User: The target is the Ycf40 protein of Cyanidioschyzon merolae.

Target sequence: MLVIYINGHLTLFKRVMTLQELLDFLKAPLHLITVELNGKVVPSGQWKSISLKSRDRLEIITFAPGG

Starting nanobody, numbered sequentially: QVQLQESGGGLVQAGGSLRLSCAASGSTSSILVTGWYRQAPGKEREFVAGIDSDGGTDYADSVKGRFTISRDNAKNTVYLQMNSLKPEDTAVYYCAVIVPTGPGDYYTEDLIDEYWGQGTQVTVSS

Predicted starting complex, target first:
Amino acid sequence: MLVIYINGHLTLFKRVMTLQELLDFLKAPLHLITVELNGKVVPSGQWKSISLKSRDRLEIITFAPGG
Amino acid sequence: QVQLQESGGGLVQAGGSLRLSCAASGSTSSILVTGWYRQAPGKEREFVAGIDSDGGTDYADSVKGRFTISRDNAKNTVYLQMNSLKPEDTAVYYCAVIVPTGPGDYYTEDLIDEYWGQGTQVTVSS
């Protein structure tokens, strides 16, 4: 089981996932986001090589159009 | 509804051991995670150890190698074995469970309920 924080909100998954798998599951707009894992920006080229673990903290920052 | 009762706290000398118990009753069959947390005077409550429904465990760095979490499903009880206790382990220890509000493969905060025990005091004298 994966128990993590996404944008400060507790989220639980009944399976382990890579960062890429999580973003695909959430249907995140991959070309419009910056991802921080535990306070560190993760380049998109690394997303499929990072296995998430419990107590990880993700910040998914979406660029707003016109803003 | 889940009710939790902690037990096993007390006064112990440094280097000693205690075993805490968290007995769950009520609608316990869907518990996703059981965790132990502690709060020392003047400090924020902190995570100590957790065990999920698959038996996966996790520990805070400060207790790794000294504390062991385990579960007895027949008794609906989660244990925290605390060895090599230090004065800095002095705190009120709480157990908590996370329960889903419905079926699913993932849960956000609005799809879970948290239930907490009332806490048990652990005091480690030097």

Advisor: All structures and outcomes here are computed by a model, not measured in an experiment.

User: What does D52I+D105Y do to the nanobody?

Advisor: It is predicted to weaken binding greatly. D52 in CDR2 rests against target M1, while D105 in CDR3 makes a backbone hydrogen bond with target K14. The variant has no reliable placement, and neither mutation can be blamed separately.

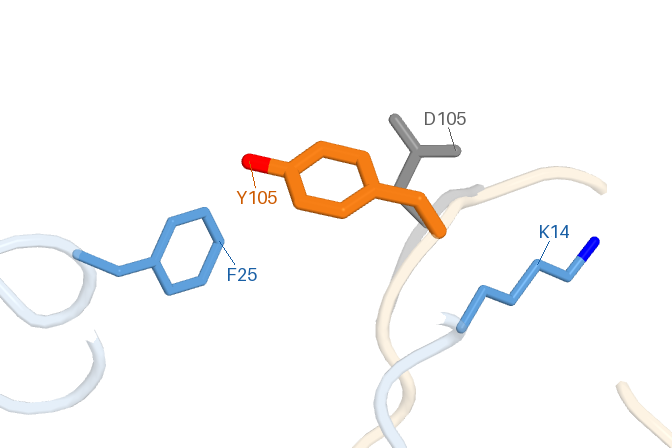
D105Y near target K14 and F25, with the old side chain gray, the new one orange and target residues blue. In every panel, a dashed line is a polar contact in that particular model; only those that persist from model to model count as bonds in the text.

User: And D58S+I98P?

Advisor: That variant is far less likely to bind, by the model. D58 in CDR2 forms a salt bridge with target R55, and I98 in CDR3 contacts target L12. Serine removes the charge and proline may distort the loop; no dependable complex emerges.

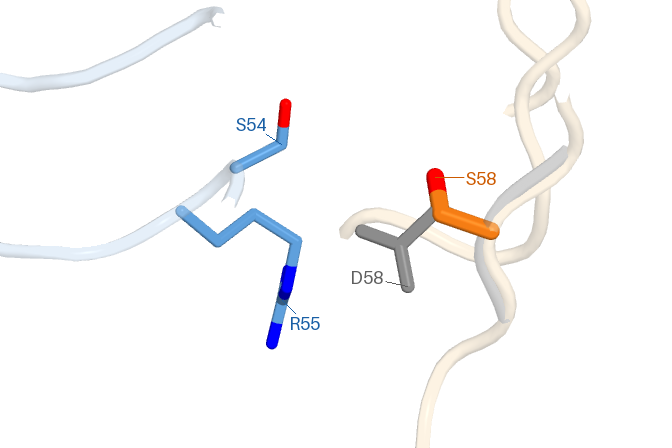
D58S, overlaid on the parent's pose, with target S54 and R55.

User: How about D52L+D105I?

Advisor: Predicted binding weakens, and the docking is uncertain. Again, greasy residues replace the aspartates beside target M1 and K14. Backbone bonding needs no particular side chain, so these contacts leave the loss unexplained.

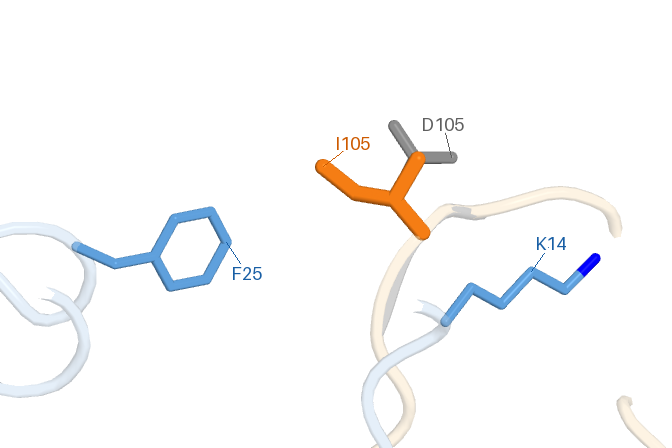
D105I with target K14 and F25.

User: What happens with D52Y+T101R?

Advisor: Binding is predicted to strengthen, and this becomes the parent sequence. Y52 extends beyond target M1 to V3 and S54, while binder D54 gains a hydrogen bond to M1's backbone. Position 101 in CDR3 has no consistent target contact either way. The broad aromatic ring is the plausible contributor, though this step does not isolate it.

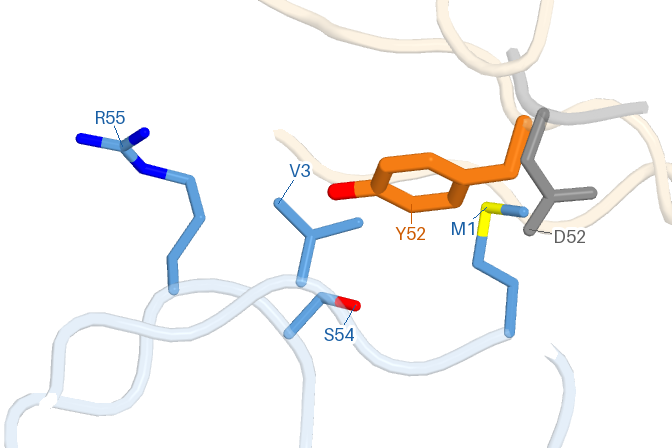
D52Y with target M1, V3, S54 and R55.

User: Next, E109V+I112L in CDR3?

Advisor: The model makes binding much less likely and finds no convincing arrangement. E109 hydrogen-bonds to target H9 and the backbone of L10, and I112 leans on target L12. Valine's side chain cannot hydrogen-bond, a possible cause, although leucine may matter too.

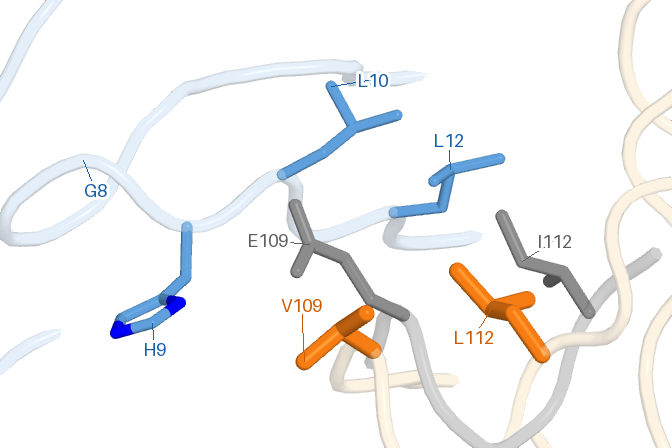
E109V+I112L with target G8, H9, L10 and L12.

User: What about D58F+Y106S?

Advisor: A large loss of binding is predicted, with no settled pose. In the parent, D58 lies against target R55, and Y106 in CDR3 covers target T11, F13 and F25. Serine is probably too small for that aromatic patch, while phenylalanine removes the charge facing R55.

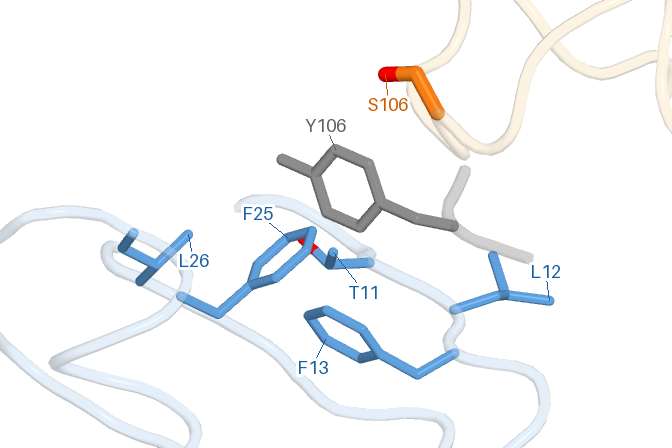
Y106S, superposed on the parent's pose, with target T11, L12, F13, F25 and L26.

User: And D58N alone?

Advisor: It is less likely to bind, by the model. N58 still touches target R55, as D58 does. The two are similar in shape, which suggests that the negative charge helps in this parent.

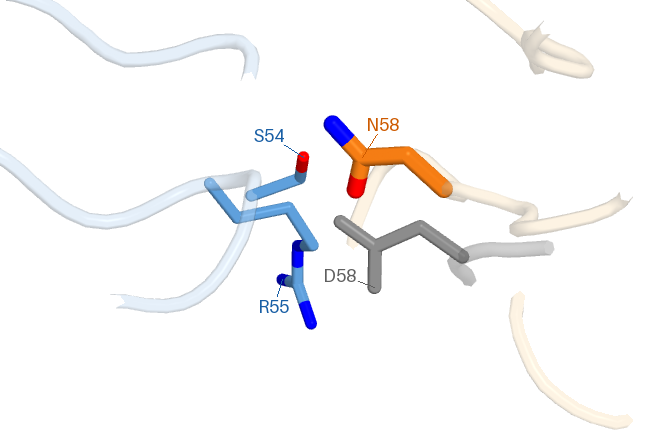
D58N with target S54 and R55.

User: How does G104Q+E109I fare?

Advisor: It is predicted to weaken binding sharply, leaving the placement unresolved. The backbone of G104 in CDR3 hydrogen-bonds to target K14, and glutamine may restrict the loop there. Isoleucine also lacks E109's polar grip on target H9 and L10. Either could be responsible.

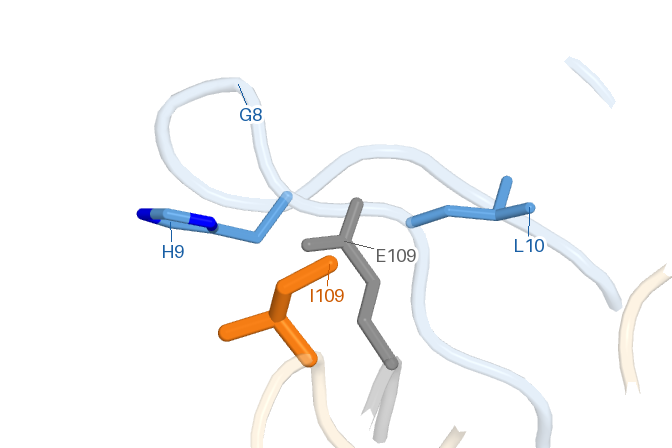
E109I with target G8, H9 and L10.

User: What of G104S+Y106F?

Advisor: Binding becomes less likely, by the model. S104 only grazes target K14, losing glycine's hydrogen bond. F106 keeps target F13 and F25 but loses T11. Glycine's flexibility, tyrosine's hydroxyl or both may be useful.

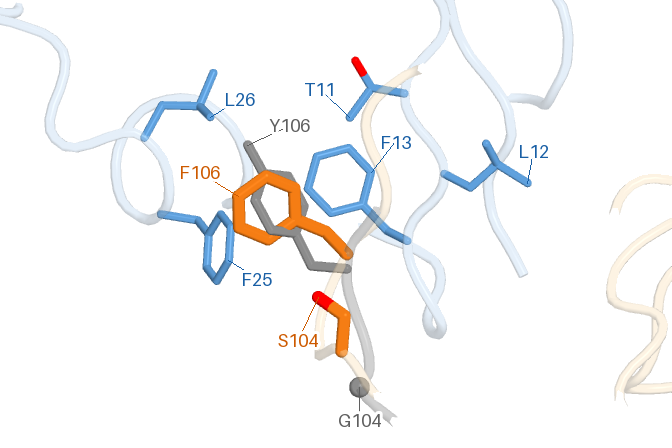
Y106F+G104S with target T11, L12, F13, F25 and L26.

User: And Y52T+Y107R?

Advisor: Predicted binding is far weaker, without a trustworthy complex. Y52 spans target M1, V3 and S54. Y107 in CDR3 pairs its backbone with target L12 and lies against L12 and K14. Threonine offers less surface, and arginine may be repelled by K14.

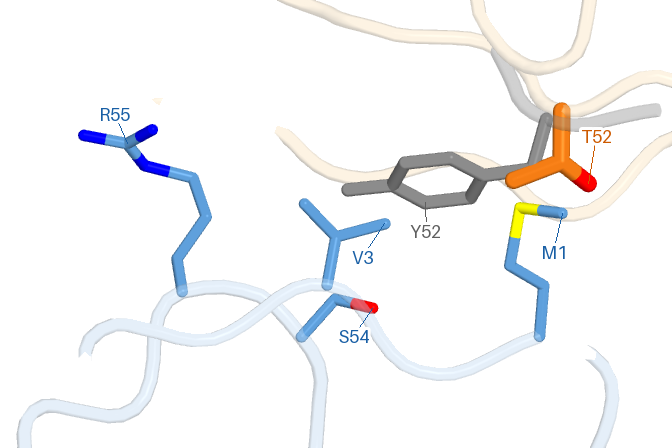
Y52T, placed on the parent's pose, with target M1, V3, S54 and R55.

User: What does Y106R do?

Advisor: This variant is much less likely to bind, by the model, and has no clear pose. The single mutation isolates the tyrosine lying on target T11, F13 and F25. A flexible, charged chain apparently cannot replace a ring on this largely nonpolar patch.

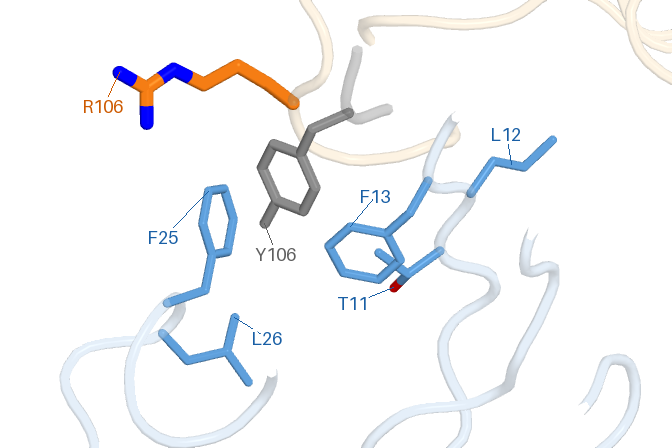
Y106R, overlaid on the parent's pose, with target T11, L12, F13, F25 and L26.

User: And Y107I?

Advisor: It is predicted to weaken binding substantially, and the docking becomes unreliable. Isoleucine is hydrophobic but short and branched, so it probably cannot cover target L12 and K14 as tyrosine's flat ring does.

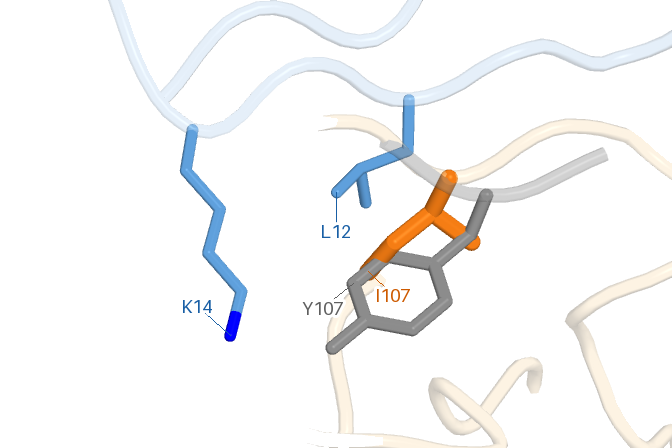
Y107I with target L12 and K14.

User: What about P100A in CDR3?

Advisor: It is more likely to bind, by the model, and becomes the parent sequence. Neither residue touches the target consistently, yet binder D58 regains its salt bridge with target R55, and the backbone of binder Y59 hydrogen-bonds to R55. Removing proline may let the nanobody settle differently, an indirect effect.

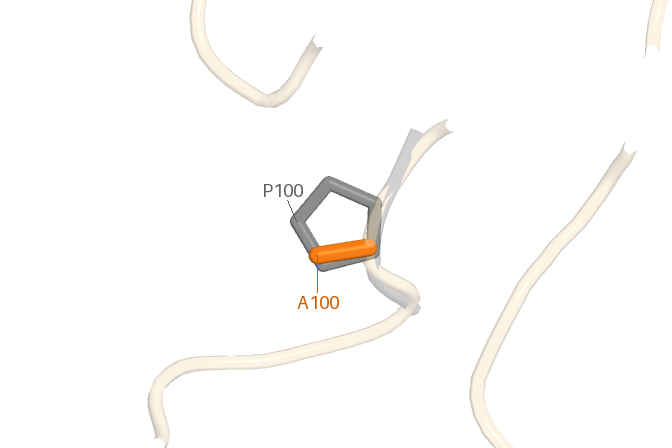
P100A, with no target residue near enough to draw.

User: How does Y106L+I112Y compare?

Advisor: The model predicts much weaker binding and cannot place the variant with confidence. Leucine removes the ring from target T11, F13 and F25, consistent with an aromatic preference there. Tyrosine at 112 may also crowd target L12.

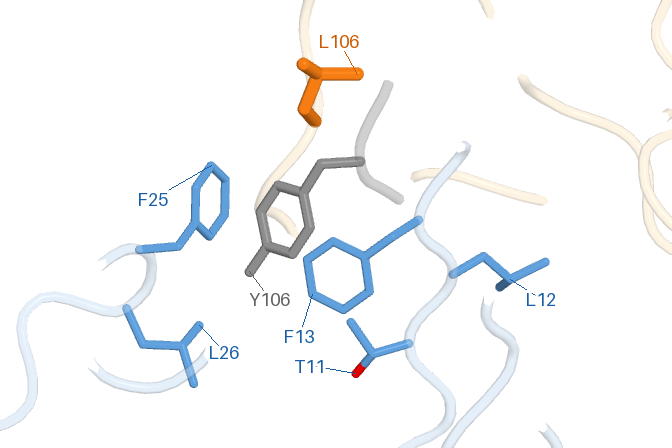
Y106L, superposed on the parent's pose, with target T11, L12, F13, F25 and L26.

User: And I112V?

Advisor: Predicted binding is about unchanged, so the parent stays. The shorter valine only brushes target L12. Binder E109 gains a backbone-to-backbone hydrogen bond with target L10, while D58 and Y59 lose their bonds to target R55. These shifts may offset each other.

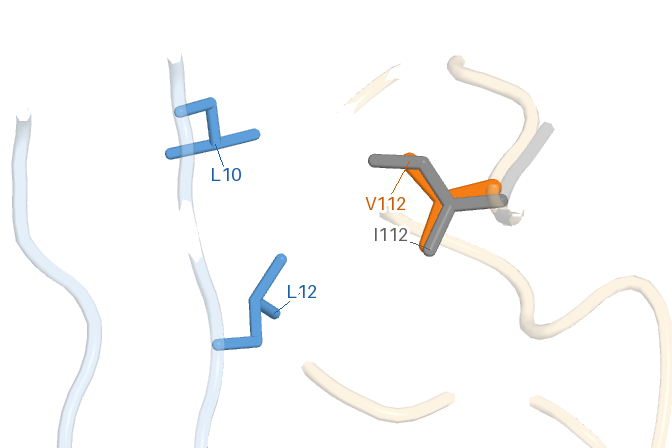
I112V with target L10 and L12.

User: What does Y107W+I112V give?

Advisor: It is predicted to strengthen binding and becomes the parent sequence. W107 keeps the backbone bond to target L12 and contacts both L12 and K14, whereas the preceding parent's Y107 contacts only L12. V112 lightly touches L10 and L12. E109 again gains its backbone pairing, and Y59 loses its R55 bond. Since I112V alone is neutral, the larger ring probably supplies the gain.

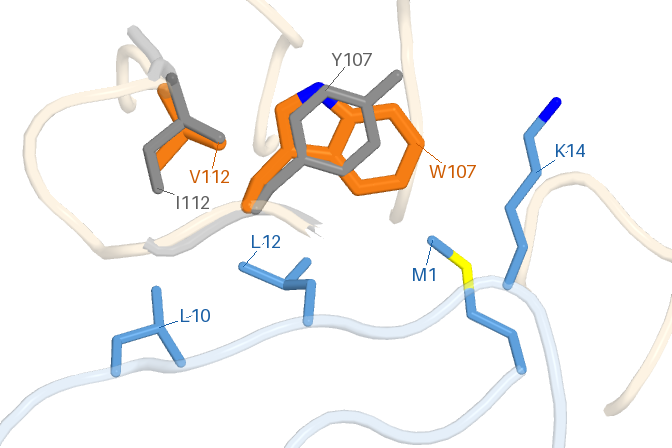
Y107W+I112V with target M1, L10, L12 and K14.

User: And D58N on this parent?

Advisor: It is about as likely to bind, by the model, and is not kept. N58 trades the salt bridge with target R55 for a hydrogen bond to target S54's backbone. That may compensate, so the earlier penalty seems to depend on context.

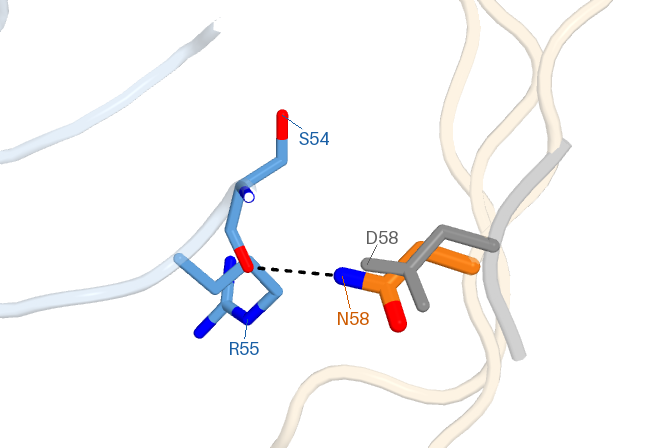
D58N with target S54 and R55.

User: Which design is best overall?

Advisor: The one carrying D52Y+P100A+T101R+Y107W+I112V. By the model, it is far more likely to bind than the starting nanobody, and its interface is confidently placed.

Final sequence: QVQLQESGGGLVQAGGSLRLSCAASGSTSSILVTGWYRQAPGKEREFVAGIYSDGGTDYADSVKGRFTISRDNAKNTVYLQMNSLKPEDTAVYYCAVIVARGPGDYWTEDLVDEYWGQGTQVTVSS

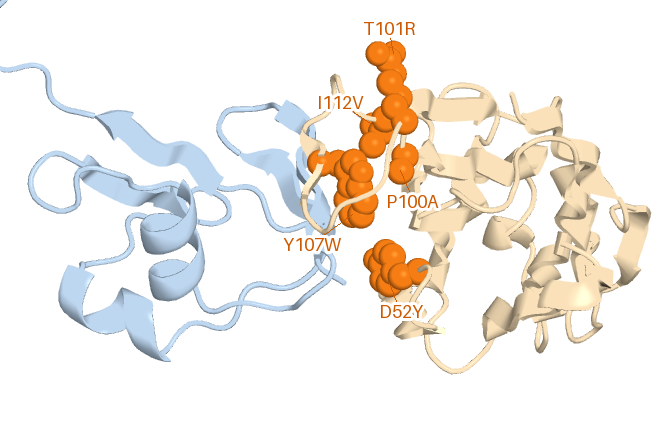
The final complex, with the target pale blue, the nanobody pale orange and side chains that differ from the start as orange spheres.

User: What does this target want from a binder?

Advisor: The predictions favor a CDR3 whose backbone pairs with target L10, L12 and K14, through binder positions 109, 107 and 105. They favor tyrosine at 106 over target T11, F13 and F25, and a large aromatic at 107, preferably tryptophan, across L12 and K14. Glutamate at 109 suits target H9, while binder L32 and I98 add nonpolar contact with L12.

In CDR2, they favor tyrosine at 52 against target M1, V3 and S54, supported by binder D54. Aspartate at 58 suits target R55, alongside framework F47, though asparagine is tolerated in the final design. Away from the target, alanine is preferred to proline at 100.

The clearest things to avoid are arginine at 106 and isoleucine at 107. Other nonaromatic residues at those positions, hydrophobic ones at 105 or 109, and replacements for G104 also look unfavorable, but that evidence comes only from paired mutations.